# Nanobody mutations at the surface of RecO

The nanobody covered a patch of RecO, a DNA repair protein from an Oscillospiraceae bacterium, where β-strands displayed hydrophobic side chains among lysines and an arginine, with a helical surface alongside. All structures and outcomes here came from computational prediction, and none was measured in an assay.

Target sequence: MVNETQNRITTEALVIKEMKLGESDRLVTLFTRDYGIIRAFAAGAANVKSRRCTATSLLTYSSFTIVKKKDIYKIREAAPIRVFFRLGCDIEQLALAQYFCELSYVFVSSGVPDGEFLRLILNSLHFLTSAKRTPPLLKAVTELRAAAISGYMPDLVACGGCGKFEDRVMYFDPLGGRIYCTGCKPADIRLIPLEPTLLKAMRHIVYSELEKLYSFTLPDDTAKRLADITGEYITLQTDHRFTALDFYNTVKEK

Starting nanobody: QVQLVESGGGLVQPGGSLRLSCAASGSIANLILTGWYRQAPGEQRESVASMILDAFFIYADSVKGRFTISRDNAKNTVALQMNSLKPEDTAVYYCHAIDDDGFSDEEYWGQGTQVTVSS

Predicted complex (target, then binder):
Amino acid sequence: MVNETQNRITTEALVIKEMKLGESDRLVTLFTRDYGIIRAFAAGAANVKSRRCTATSLLTYSSFTIVKKKDIYKIREAAPIRVFFRLGCDIEQLALAQYFCELSYVFVSSGVPDGEFLRLILNSLHFLTSAKRTPPLLKAVTELRAAAISGYMPDLVACGGCGKFEDRVMYFDPLGGRIYCTGCKPADIRLIPLEPTLLKAMRHIVYSELEKLYSFTLPDDTAKRLADITGEYITLQTDHRFTALDFYNTVKEK
Amino acid sequence: QVQLVESGGGLVQPGGSLRLSCAASGSIANLILTGWYRQAPGEQRESVASMILDAFFIYADSVKGRFTISRDNAKNTVALQMNSLKPEDTAVYYCHAIDDDGFSDEEYWGQGTQVTVSS
């Protein structure tokens, strides 16, 4: 191939999907720092002795040198940077991590870099696999922040009727993506009452800087309620069935 | 949903040639992977040749240089040209495809066509 080196590029990427081809090869889906979501062919990557085996494994963040060939890339060089899942991780953690990969796949466009989304996913994987935050809390944080930075930001600043910032209870409209005080809440629509702790958590997730996003914890029951709310929100807003979420819900329930 | 139907199998002498064809009920232009597997009696099904769109072509070591995978988007078919056939190529050959349209892969298989290489 006379012009392969002319299109050679280097980027960092999370492996969000992998498929073995034949005896020794892989096709991977990469969430890249510089090119959004791409698909890449890795010759010899399924050979366990190959240095490419680790770098192209699911949920590994790696450096890649790649060349575009039609609608697919070819991996020329690969080096692992961070392996998020090793033997011994439990199935609930793995299932949730795969759901975070599906969020990336759904929200990130091919060929369009999204560094903020990539950092969100990498940070969420870090806290998940290091057991520094519980799965329900990380699900809620990751879901709601993903929606907020991808064009589905709810308006949680103030009551949509009167502009009040605080009330004893605020009512969240997950279809409309806004809140109401008791006096302004519409009749005859689905509303979720938010105690101050839940509203404060949701505002933090939507509005805080990425560096502070993971700086809070919640009681487990509260985190589970929050994760149910954020799950309902993302499903209603995207009208998308997340198959990895279905698997996570199956394995988490005992 | 894609349905795959193979044709072109048969009996051939060693050194001969056969061309297998796989007709798809849906458009093959959108399938990320199309290919051929084979299974001899008492053995595991093995990959023979695969094609990732029109960009990459993967062959088992045992068939490199003898077999060529191709596709015809206008006829909506995938073909396997098999030359210099050997008795060890005797197997049921299956058309295979993967639709990578969603996050989860959808796999499709044909019913198979018998290839017998015998004097």

Numbering is sequential along each chain, without an antibody scheme. Mutations refer to the nanobody, and each candidate was built on and compared with the baseline, the best design up to that point.

## CDR2 and the tip of CDR3

The first candidate, D54W/A55E/F103I, had far lower predicted affinity. Originally, the backbones of binder D54 and A55 hydrogen-bonded to target K70 and K69, respectively, while binder F103 lay against target C101, E102 and Y105. The mutant could not be placed reliably, so no new contacts were available to explain the drop.

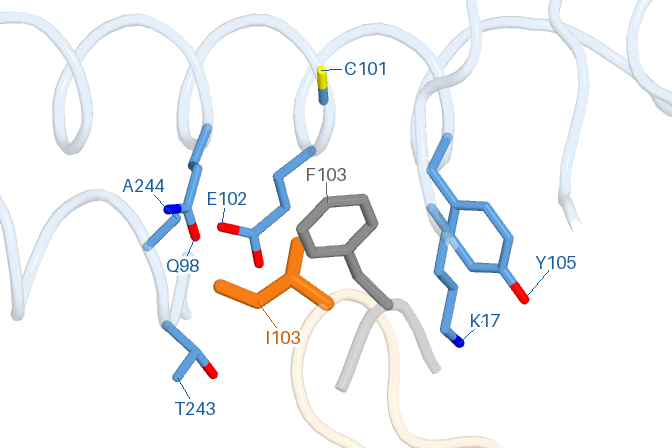
F103I near target K17, C101, E102 and Y105, with the old side chain gray, the new one orange and target residues blue. Dashes in these pictures mark polar contacts in a single prediction; the description keeps to bonds found in a majority of the models.

F56L/F103L was predicted to be severely damaging. Binder F56 had reached target F41, K69, I72, Y73 and K74, whereas leucine kept only F41 and I72. Binder L103 traded target C101 for H240 and lost the backbone hydrogen bond to K17; bonds to target K69 and T243 also disappeared. Leucine probably could not cover the same surface as the rings.

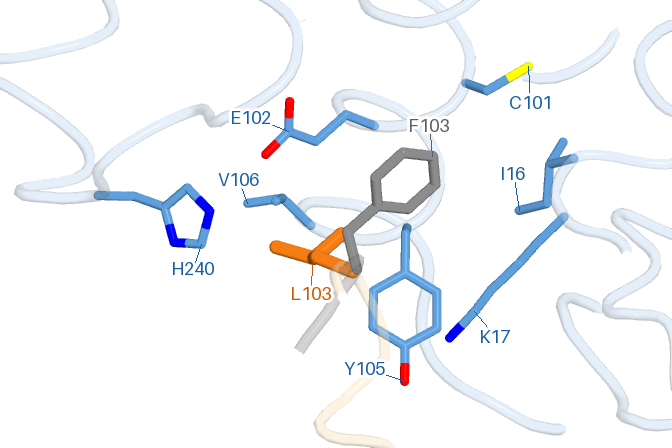
F103L beside target K17, C101, E102, Y105 and H240.

With I58V/F103Y, predicted affinity was higher, and this became the baseline. Binder V58 still touched target F41. Tyrosine preserved the phenylalanine's contacts, reached target A244 and added a hydrogen bond to the backbone of target I16. Its hydroxyl offered a plausible explanation, although the two mutations were not separated.

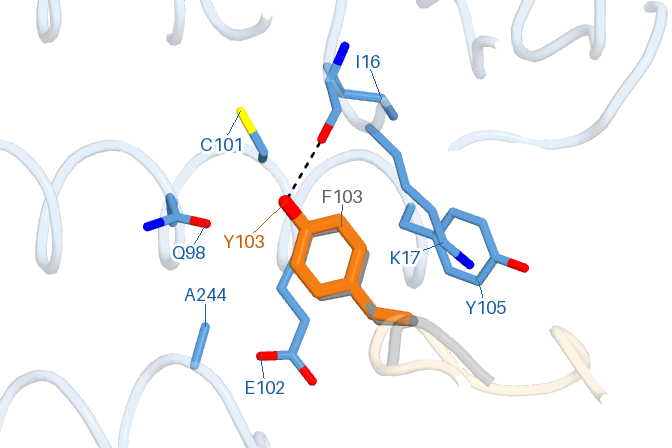
F103Y among target I16, K17, C101, E102, Y105 and A244.

## The three loops across the strand surface

L32 and V33 in CDR1 arrived in the candidate I32L/L33V/A55I/D100E, which was predicted to be advantageous and was carried forward whole. Both CDR1 positions kept their partners. Binder I55 exchanged alanine's backbone hydrogen bond for packing against target K69, K70 and I72. Binder E100 formed salt bridges to target K17 and R39, where the shorter aspartate had reached only R39, and the backbone bond to target Y105 passed from binder position 100 to G102. Extra reach at 55 and 100 may have helped.

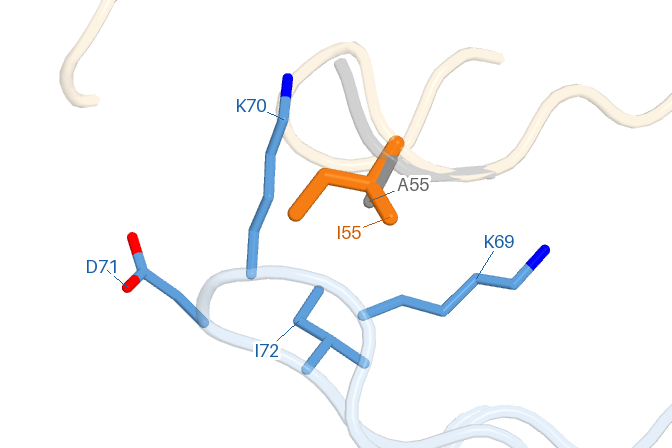
A55I next to target K69, K70, D71 and I72.

The predicted effect of L32V/F56Y/S104L was strongly negative. The shorter V32 only grazed target L27 and R39, and Y56 lost target K69. Leucine at 104 touched target T243 but had no hydroxyl to maintain serine's hydrogen bond. Binder I55 also slipped from target K69 and K70 to D71, so the losses spanned all three loops.

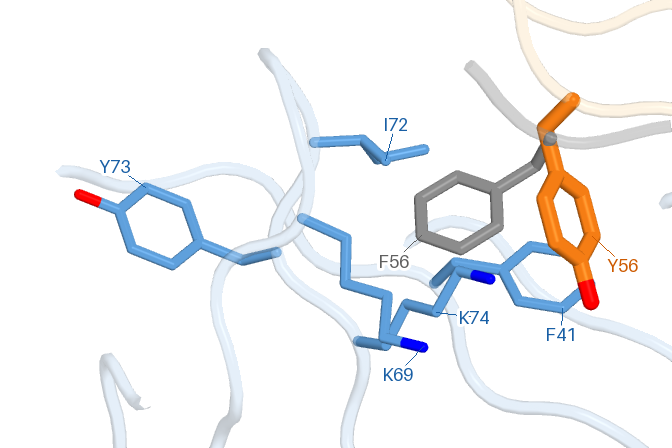
F56Y with target F41, K69, I72, Y73 and K74.

For V33P/I52L/G102T/Y103L, predicted affinity fell sharply. No dependable binding arrangement emerged. Binder V33 and I52 had both touched target L21, while binder G102 and Y103 supplied hydrogen bonds. Introducing proline and removing glycine might have restricted the loops, but the cause remained unresolved.

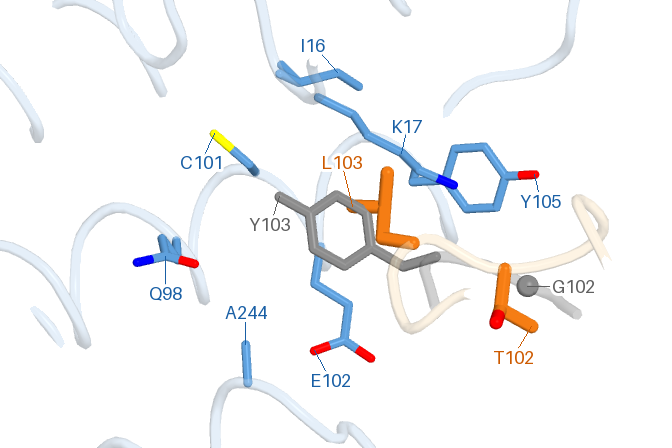
Y103L and G102T near target I16, K17, C101, E102 and Y105.

## Loop margins and binder position 52

F57T/D101I was predicted to be tolerated, and the baseline stayed in place. Neither position made a consistent target contact before or after, which probably explained why such different chemistry mattered so little.

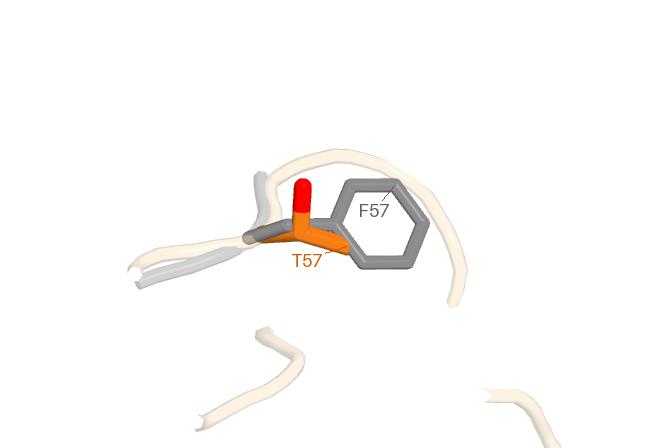
F57T, with no target residue close enough to draw.

N30G/I52V/F57T left predicted affinity about the same and was not retained. Positions 30 and 57 had no persistent partners. Binder I52 had touched target L21, L27, F41 and I72, while valine reached only L27; binder I55 also lost target K69. Some of this packing was apparently dispensable.

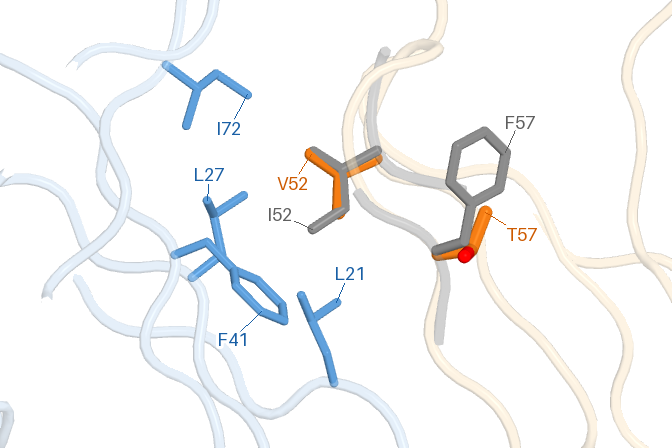
I52V and F57T, shown with target L21, L27, F41 and I72.

## Around the target's basic and aromatic residues

V33M/I55A/Y103R had a large negative predicted effect. Methionine maintained the contact with target L21, but alanine gave up most of isoleucine's packing. Arginine lost tyrosine's hydrogen bonds and merely brushed target Y105, H240 and R241. Binder E100, G102 and S104 each lost a polar interaction too, suggesting that a flexible cation fitted the ring's site poorly and unsettled CDR3.

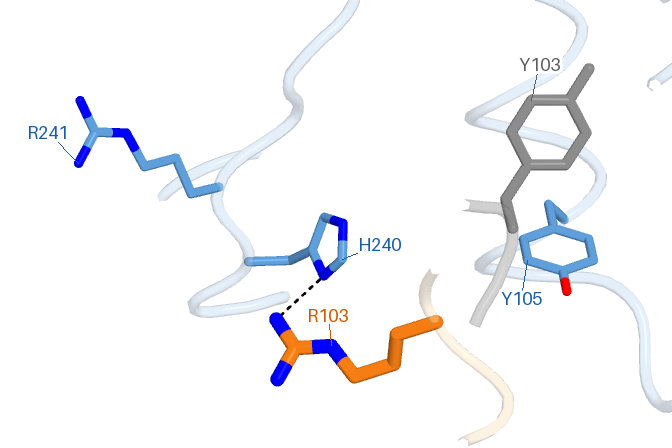
Y103R near target Y105, H240 and R241, with the old binder laid onto the new pose.

Predicted affinity was lower for L32Q/L53K/D54E/I55V. Glutamine kept leucine's contacts and added a hydrogen bond to target R39, while positions 54 and 55 kept their partners. However, binder K53 largely withdrew from target I72, and binder E100 lost its salt bridge to target K17. These losses may have outweighed the new bond.

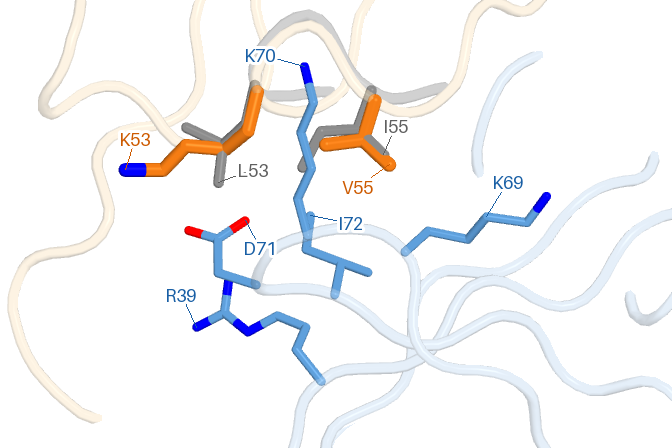
I55V and L53K beside target R39, K69, K70 and I72.

I52V/F56Y/V58T/Y103F was predicted to be highly damaging. Without the hydroxyl, binder F103 lost the hydrogen bond to target I16, and binder V52 let go of target L27 and I72. Binder Y56 retained its partners, while T58 added target D25 to F41. The missing hydroxyl was one suspect, though new polar groups beside target F41 could also have been costly.

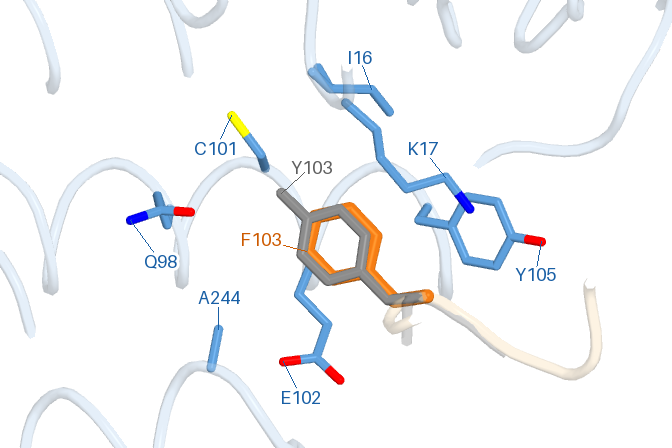
Y103F among target I16, K17, C101, E102 and Y105.

After L32Q/F56V/E100R, predicted affinity was much lower. Binder Q32 still met target L27 and R39, but V56 retained only target F41. Reversing the charge at 100 removed both salt bridges, consistent with repulsion from target K17 and R39. The nanobody also shifted, and its L53 left target I72.

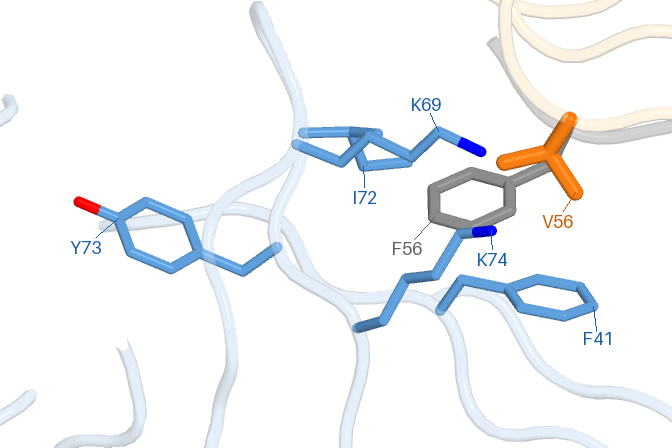
F56V with target F41, K69, I72, Y73 and K74.

The predicted effect of L32V/L53G/I55A/Y103I was heavily negative. Valine lost target L27, while glycine and alanine surrendered most of the packing around target K69–I72. Binder I103 still touched target K17, C101 and E102, but lost Y105 and both hydrogen bonds. Shrinking so many side chains probably left the interface underfilled.

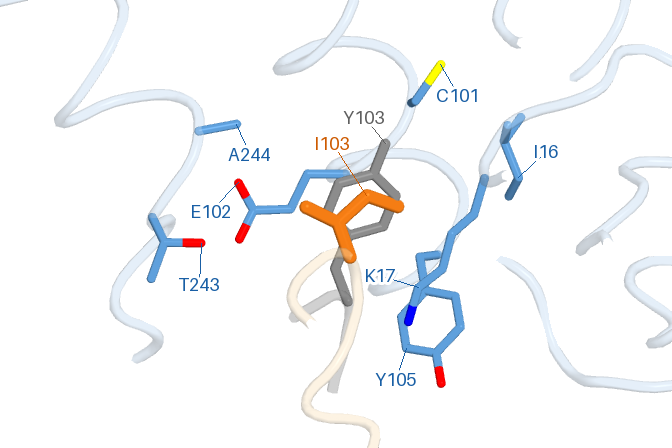
Y103I near target I16, K17, C101, E102 and Y105.

## The CDR3 stem and neighbouring contacts

I52V/D99R/D101I was predicted to be advantageous and became the baseline. The contacts did not explain this: valine kept only target L27 of isoleucine's partners, and positions 99 and 101 had no stable contact before or after. I52V and D101I had appeared in neutral candidates, so D99R or the combination may have acted through loop shape or overall charge.

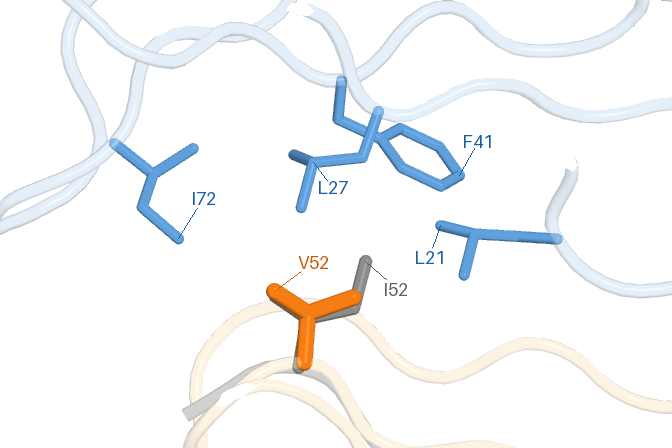
I52V beside target L21, L27, F41 and I72.

I55V/I98E lowered predicted affinity. Valine held on to target K69 and K70 but lost I72. Binder E98 still lay against target M19, placing a carboxylate where isoleucine had offered a nonpolar match. Either change could have contributed.

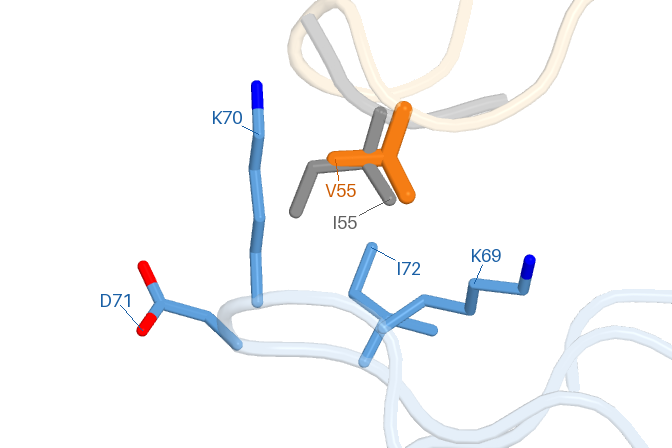
I55V next to target K69, K70, D71 and I72.

F56R/Y103L was predicted to be very damaging. Arginine gained a salt bridge to target D25 but kept only target F41 from the ring's contacts. Leucine stayed against target C101, E102 and Y105 without tyrosine's hydrogen bonds. The new charge pair apparently could not compensate.

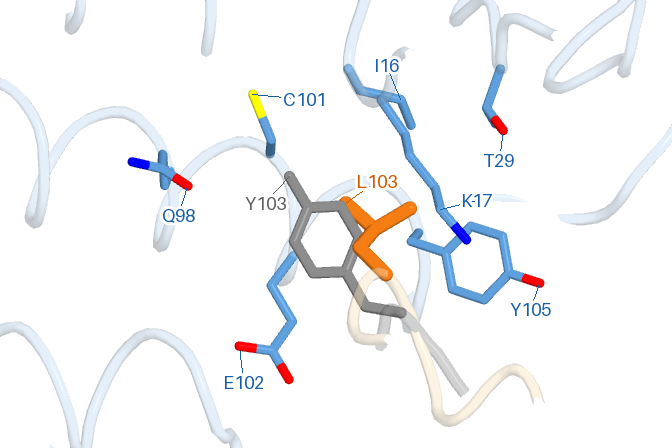
Y103L among target I16, K17, C101, E102 and Y105.

## The interface as a whole

The best design carried I32L/L33V/I52V/A55I/I58V/D99R/D100E/D101I/F103Y. Its predicted affinity was far higher than that of the starting nanobody, and its interface was modelled with confidence.

Final sequence: QVQLVESGGGLVQPGGSLRLSCAASGSIANLLVTGWYRQAPGEQRESVASMVLDIFFVYADSVKGRFTISRDNAKNTVALQMNSLKPEDTAVYYCHAIREIGYSDEEYWGQGTQVTVSS

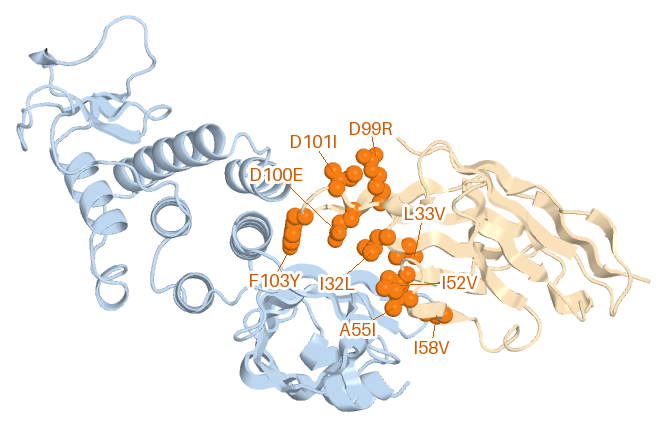
The final complex, with the target pale blue, the binder pale orange and side chains that differ from the start as orange spheres.

Because mutations always came in groups, preferences at single positions remained inferences. The predictions favored two aromatic anchors on the binder: phenylalanine at 56, spanning target F41 and the K69–K74 segment, and tyrosine at 103, lying on the target helix and bonding to the I16 backbone. They also favored binder E100 and D105 facing the basic patch of target K17 and R39, with binder G102 and S104 hydrogen-bonding to target Y105 and T243.

Around these, the preferred side chains were aliphatic at binder positions 32, 33, 53, 55, 58 and 98. Position 52 accepted valine, and 30, 57, 99 and 101 had room for change. The predictions argued against replacing either anchor, putting a positive charge at 100, charging the nonpolar contacts at 53 or 98, and trimming the side chains at 32, 53 and 55.